The starting design was an 89-residue minibinder that rested two helices and their connecting loop against a response regulator from Alphaproteobacteria.

Target sequence: MQKKILIVEDNALNLRLFNDLLAAEGYDTVTSNGEGDIAGLARTTRPDLIVMDMRLAQNDGLETTRRIKRDETTRAIPVIAITGCAMAGDEERIMATGCADYLTKPVTLQGFLSSVRRHMH

Starting binder sequence: RRRRRRRERERELERELKEARDFALAATSWLYEAQEDFRAGDDDDDDDDDDPPPPTPASLRVILRLAREALESFLAALKRFRRERERER

In silico complex, binder last:
């Protein structure tokens, strides 16, 4: 059975970049533009990994990750955080939500693929 | 009201142009990175088990397609932005 990745990104072009690469790597992908109930989407789609852009226009990626990690049905799903900010306090705040990894923009090809492969189970 | 709508349109076009540029930069940097991985992969003596595997041929094809689409998106955004600026002049 193909592994499933939920990709949460409100920038349509970045979403395309992540989605098309991961699909080409053989993953089944589900996309979200960050609107609505993202934690609920994780519950219904049951992905094997979540790629979460921490800066979403309509929602807070940190709070969304906290909701995912509080819920028994989704807390085991690894979350890779993607952020445009690399300030000293940001990594600590992001990792404190329970993320498995943290990537800064611009996201490199091998950094992205390696993180996904490392945390996929 | 008309001037306000035009400024809102202009800000939207500027945002679209920036996003298209960032996409083009990302896709072309991935293409460049993939090219360097291909060159390094020809040297079997330097391979290490800890090194990440190179992108698959399917991924290389997608990166090429993404780079082409990023260029097209950027040119389209630039054309729209230029037309809006020309209407103000």

On the binder's first helix, Phe23 lay against target Leu13 and Leu17. Binder Trp30 contacted target Leu17, Phe18, Leu21, Thr108 and Leu109 and hydrogen-bonded to the Val107 backbone, while binder Glu33 and Asp37 bonded to the target's Leu109–Gln110 segment. The second helix set Ile63 and Leu66 against target leucines, with Ser59, Arg65 and Glu69 pairing with target Glu25, Asp20 and Arg16, respectively.

All structures and binding effects described here were computed and would need testing by experiment.

## Mutant 1: A58R

With A58R, predicted binding held steady. Binder Ala58, on the second helix, had only grazed target Ala24, and the longer arginine lay against it. The added contact brought no evident benefit, and the starting design remained the running best.

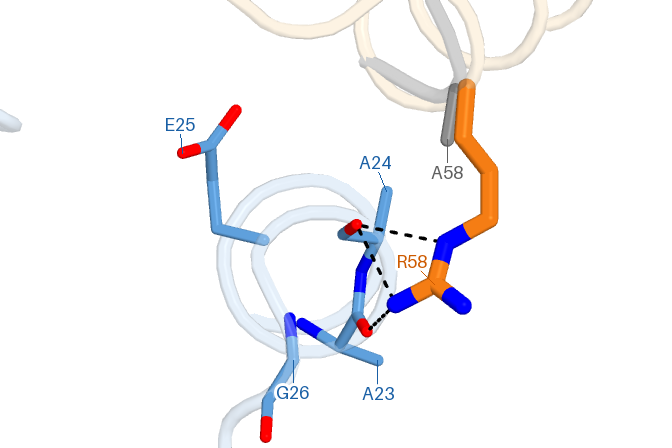
A58R near target Ala24 and Glu25, with the old side chain gray, the new one orange and target residues blue. Throughout, dashed lines are the polar contacts of just the one model drawn; the discussion ignores those that don't recur across predictions.

## Mutant 2: E33N+E69D

E33N+E69D greatly weakened predicted binding. Binder Glu33 had hydrogen-bonded to the backbone of target Leu109 and Gln110, and binder Glu69 had formed a salt bridge with target Arg16. The mutant could not be placed reliably on the target. Both replacements were shorter and may have fallen out of reach of their partners, but their effects could not be separated.

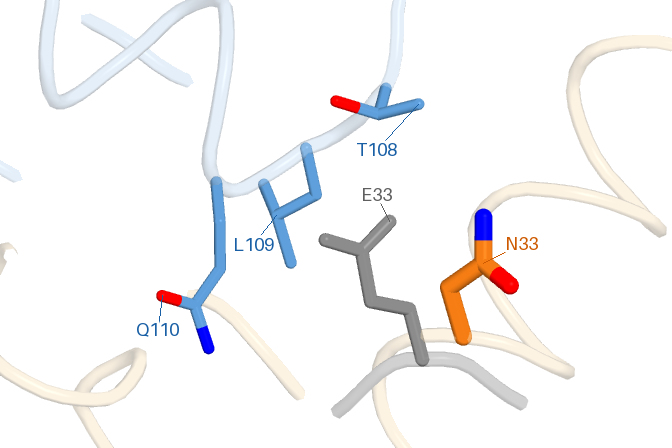
E33N beside target Thr108, Leu109 and Gln110.

## Mutant 3: F23Y+W30M

F23Y+W30M yielded a binder expected to grip far less firmly than the running best, with no dependable binding geometry. Tyrosine added a hydroxyl to the ring lying on target Leu13 and Leu17, while methionine removed the broad indole and its hydrogen bond to target Val107. Losing the indole was the larger chemical change, although this pair alone could not assign the blame.

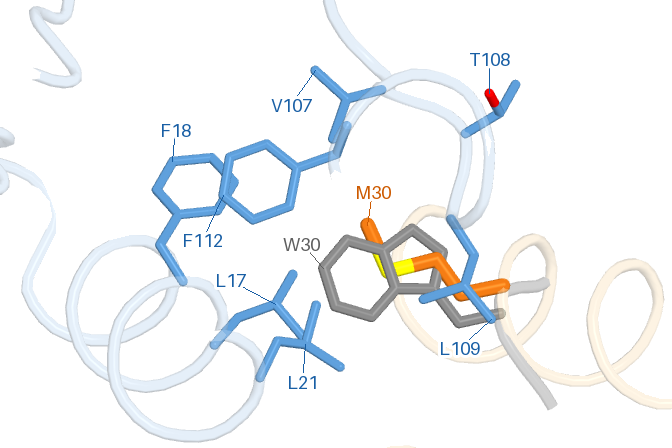
W30M among target Leu17, Phe18, Leu21, Val107 and Leu109.

## Mutant 4: I63L

The computed verdict on I63L was an improved binder. Like isoleucine, leucine at this second-helix position contacted target Leu21 and Leu109. Elsewhere, binder Trp30 gained packing against target Val107 and Phe112, and the backbone of binder Thr56 bonded to target Glu25, although binder Phe23 lost target Leu17. Moving the side-chain branch outward may have let the hydrophobic surfaces settle together more closely. This mutant became the running best.

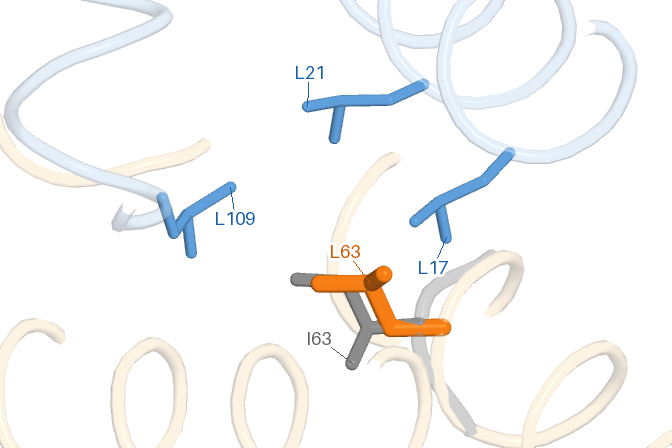
I63L facing target Leu17, Leu21 and Leu109.

## Mutant 5: E19F+W30Y

In short, E19F+W30Y was predicted to be much worse, and its placement was uncertain. Binder Glu19, on the first helix, had only skimmed target Leu13, whereas Trp30 had been extensively engaged. Tyrosine kept an aromatic ring, but its smaller face and differently placed hydrogen-bond donor may have matched the site poorly. Phe19 could also have contributed.

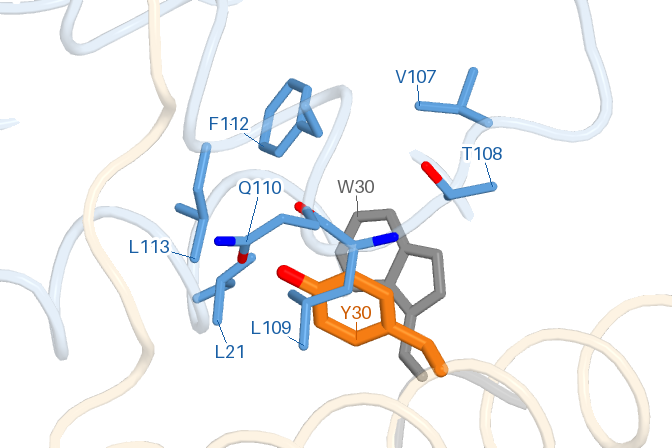
W30Y, laid onto the earlier design's pose, near target Leu21, Val107, Leu109 and Phe112.

## Mutant 6: W30R+P55Q

The W30R+P55Q mutant probably bound far less strongly, as modelling found no convincing complex. Arginine put a charge where binder Trp30 had met a largely nonpolar surface, a plausible penalty. Glutamine also replaced a rigid loop proline that had lightly touched target Glu25, Leu109, Gln110 and Leu113, so the cause remained unresolved.

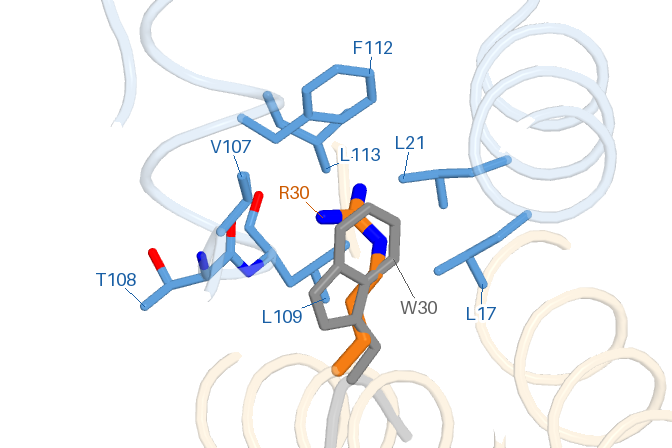
W30R, superimposed on the earlier design's pose, among target Leu17, Leu21, Val107, Leu109 and Phe112.

## Mutant 7: R65Q

When R65Q was tried, modelled binding stayed about level. Binder Arg65 had formed a salt bridge with target Asp20 but also sat close to the like-charged target Arg16. Glutamine made no persistent contact, so the lost attraction and the relieved repulsion may have cancelled. The running best kept Arg65.

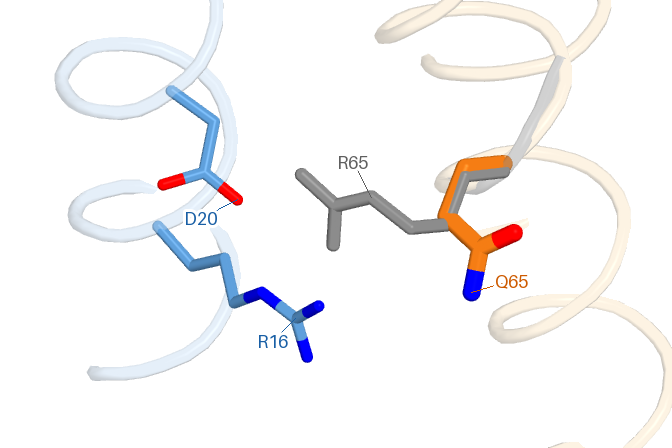
R65Q next to target Arg16 and Asp20.

## Mutant 8: E33N+L66R

E33N+L66R sharply reduced predicted binding and left no trustworthy pose. Binder Leu66 had rested on target Arg16 and Leu17, where an incoming arginine risked charge repulsion. Asparagine again shortened the binder side chain that had bonded to the target's Leu109–Gln110 backbone. Two poor results cast suspicion on E33N, but it was never tested alone.

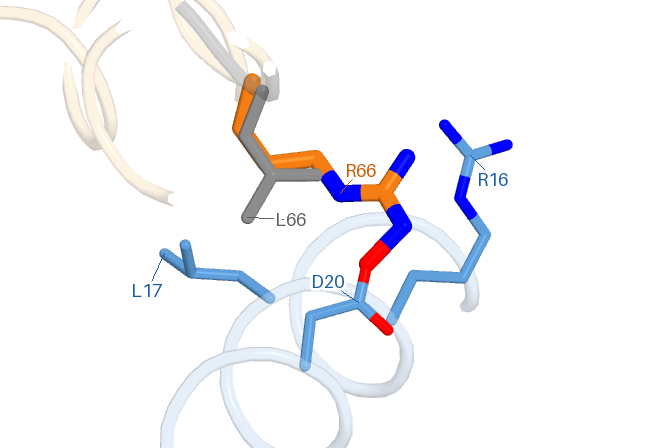
L66R beside target Arg16, Leu17 and Asp20.

## Mutant 9: P53V+L66H

P53V+L66H gave a binder predicted to hold the target more firmly. Binder His66 preserved the leucine's contacts with target Arg16 and Leu17 and added packing and a hydrogen bond to target Asp20. In the binder loop, Val53 still touched target Arg117, but the backbone hydrogen bond at this position switched from Arg117 to target Gln110.

Histidine's compact, polar ring seemed suited to this boundary between charged and nonpolar surface, although either substitution could have produced the gain. Both joined I63L in the running best.

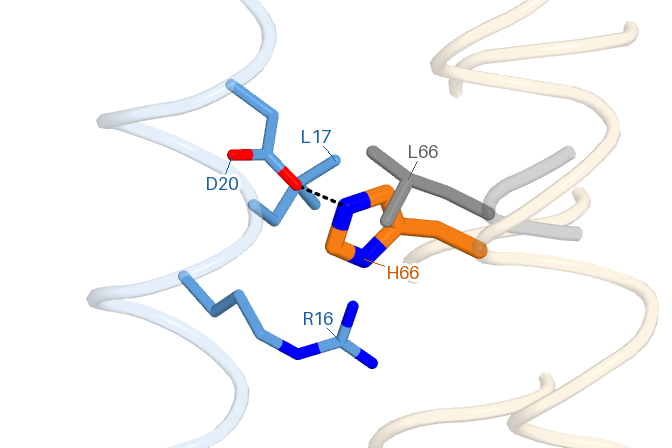
L66H against target Arg16, Leu17 and Asp20.

## Mutant 10: S59A+L63Y

S59A+L63Y was judged by computation to be a severely impaired binder, without a credible docked arrangement. Alanine removed the hydroxyl through which binder Ser59 had bonded to target Glu25. Tyrosine introduced a bulky ring where binder Leu63 had met target Leu109. Crowding, the missing bond or both could have been responsible.

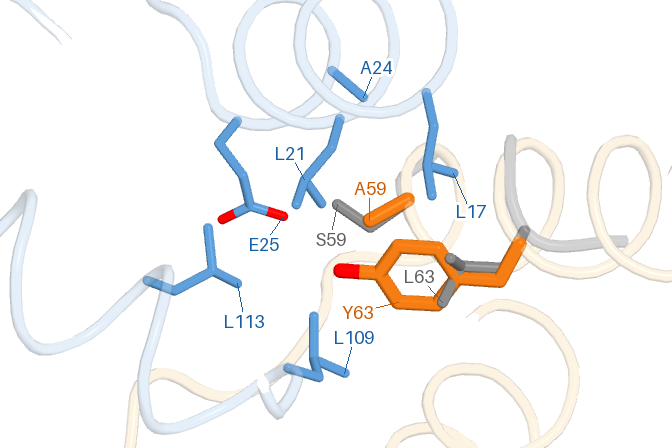
L63Y and S59A near target Leu21, Ala24, Glu25 and Leu109.

## Mutant 11: F23Y

The prediction for F23Y was, in a word, better. Binder Tyr23 contacted target Leu13 and Leu17 just as phenylalanine had, so its own contacts did not explain the gain. Nearby, binder Glu19 acquired packing and a backbone hydrogen bond with target Asn11, suggesting a small shift of the first helix, although binder Lys18 also approached the like-charged target Arg55.

F23Y was added to the running best. Its success here pointed to W30M as the likelier liability in mutant 3, allowing for the different background.

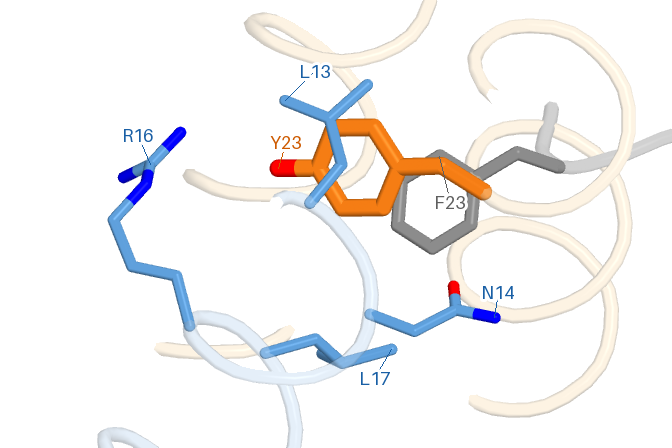
F23Y beside target Leu13, Asn14, Arg16 and Leu17.

## Mutant 12: D22M+D37L

D22M+D37L was expected to bind less strongly. Like the aspartate before it, binder Met22 only brushed target Asn11 and Asn14. Binder Leu37 could not reproduce the hydrogen bond from Asp37 to target Gln110, and the backbone bond from binder Val53 to that glutamine also disappeared. Binder Leu63 lost target Leu109 as well. The contacts suggested that position 37 mattered more, though neither substitution was isolated.

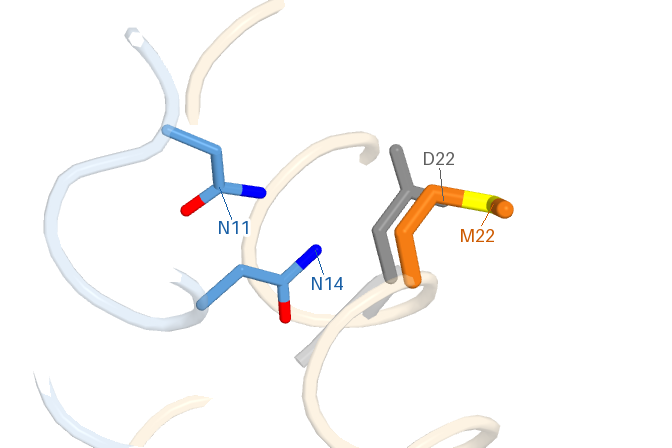
D22M near target Asn11 and Asn14.

## Mutant 13: P52V

With P52V, computed binding was essentially unchanged. Pro52 in the binder loop had lain against target Gln110, which valine scarcely reached, and binder Leu63 lost its contact with target Leu109. These losses were apparently tolerable, but the running best retained proline.

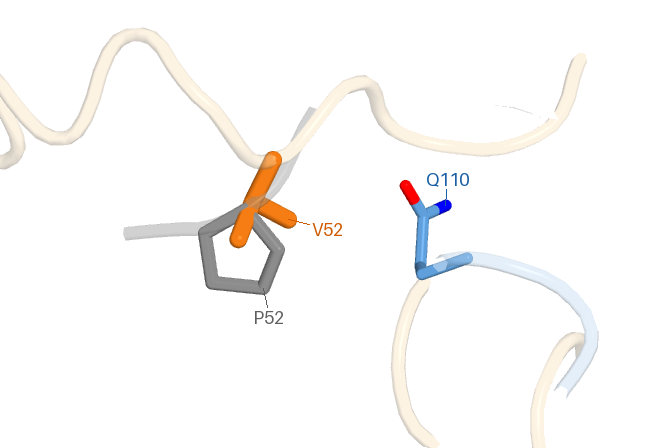
P52V next to target Gln110.

## Mutant 14: S29Q+W30M

S29Q+W30M weakened predicted binding. Neither serine nor glutamine at binder position 29 made lasting contact with the target. Binder Met30 touched target Leu21, Val107, Thr108 and Leu109, but lost Leu17, Phe18, Phe112 and the hydrogen bond to the Val107 backbone. Binder Leu63 also lost both of its leucine partners. Methionine seemed to fill only part of the space that tryptophan had occupied.

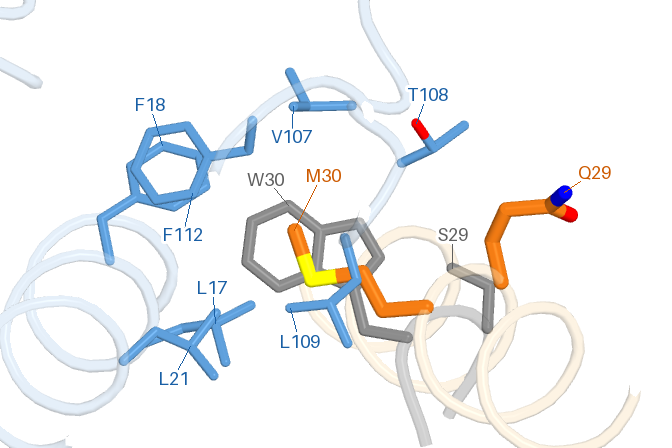
The W30M+S29Q mutant at target Leu17, Phe18, Leu21, Val107, Leu109 and Phe112.

## Mutant 15: W30M+S59G

W30M+S59G produced a binder with a looser modelled grip than the running best. Binder Met30 contacted only target Val107 and Leu109, and binder Gly59 lost the serine's hydrogen bond to target Glu25. New contacts, including a backbone bond from binder Thr56 to that glutamate, evidently did not compensate. Glycine may also have destabilized the second helix, so the decline could not be attributed to methionine alone.

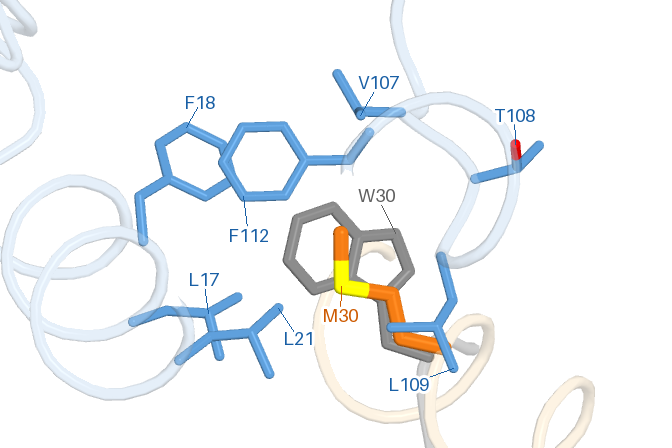
W30M near target Leu21, Val107, Leu109 and Phe112.

## Mutant 16: L63K

The computed verdict on L63K was a badly impaired binder, for which no reliable complex emerged. Binder Leu63 had nestled against target Leu21 and Leu109, and lysine probably paid a heavy price for bringing a charge into that nonpolar site. As a single substitution, it showed directly how sensitive this position was.

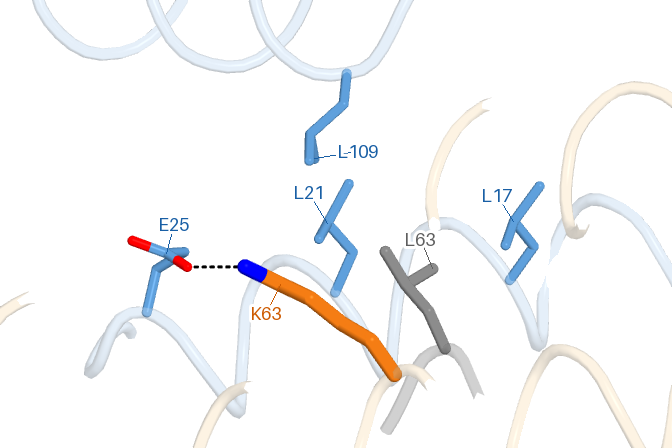
L63K among target Leu17, Leu21, Glu25 and Leu109.

## The final design

The best design overall was mutant 11, carrying F23Y+P53V+I63L+L66H. It was predicted to bind far better than the starting design, with a confidently modelled interface.

Final binder sequence: RRRRRRRERERELERELKEARDYALAATSWLYEAQEDFRAGDDDDDDDDDDPVPPTPASLRVLLRHAREALESFLAALKRFRRERERER

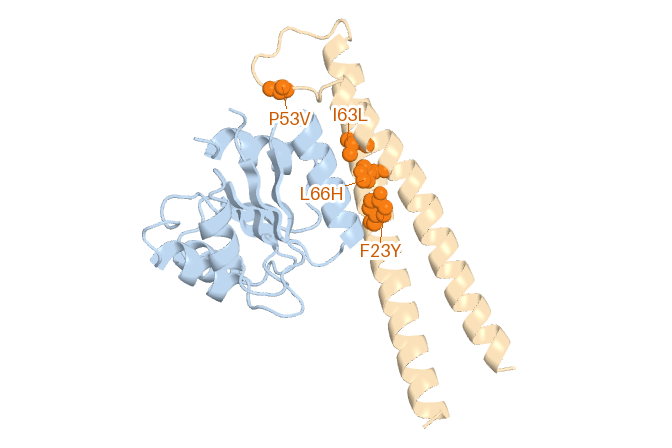
The final complex, with the target pale blue, the binder pale orange and side chains differing from the start as orange spheres.

## What the target wanted

The predictions favored a hydrophobic center, with binder Trp30 and Leu63 covering the target surface around Leu17, Phe18, Leu21, Leu109 and Phe112. Tryptophan supplied both a broad ring and a bond to the target's Val107 backbone, and every mutant replacing it fared worse, though each carried a second substitution. Position 63 preferred leucine to isoleucine, and position 23 preferred tyrosine to phenylalanine over target Leu13 and Leu17.

Around that center, the favored design offered polar partners: Glu33 for the target's Leu109 backbone, Asp37 for target Gln110, Ser59 for target Glu25, Glu69 for target Arg16, and His66, introduced alongside Val53, for target Asp20. The evidence for these came only from paired substitutions. Binder positions 52, 58 and 65 tolerated the changes tried. The predictions argued most clearly against a charge at position 63 and, less directly, against a bulky ring there, a smaller or charged side chain at 30, arginine at 66, and shortening or removing the surrounding hydrogen-bonding groups.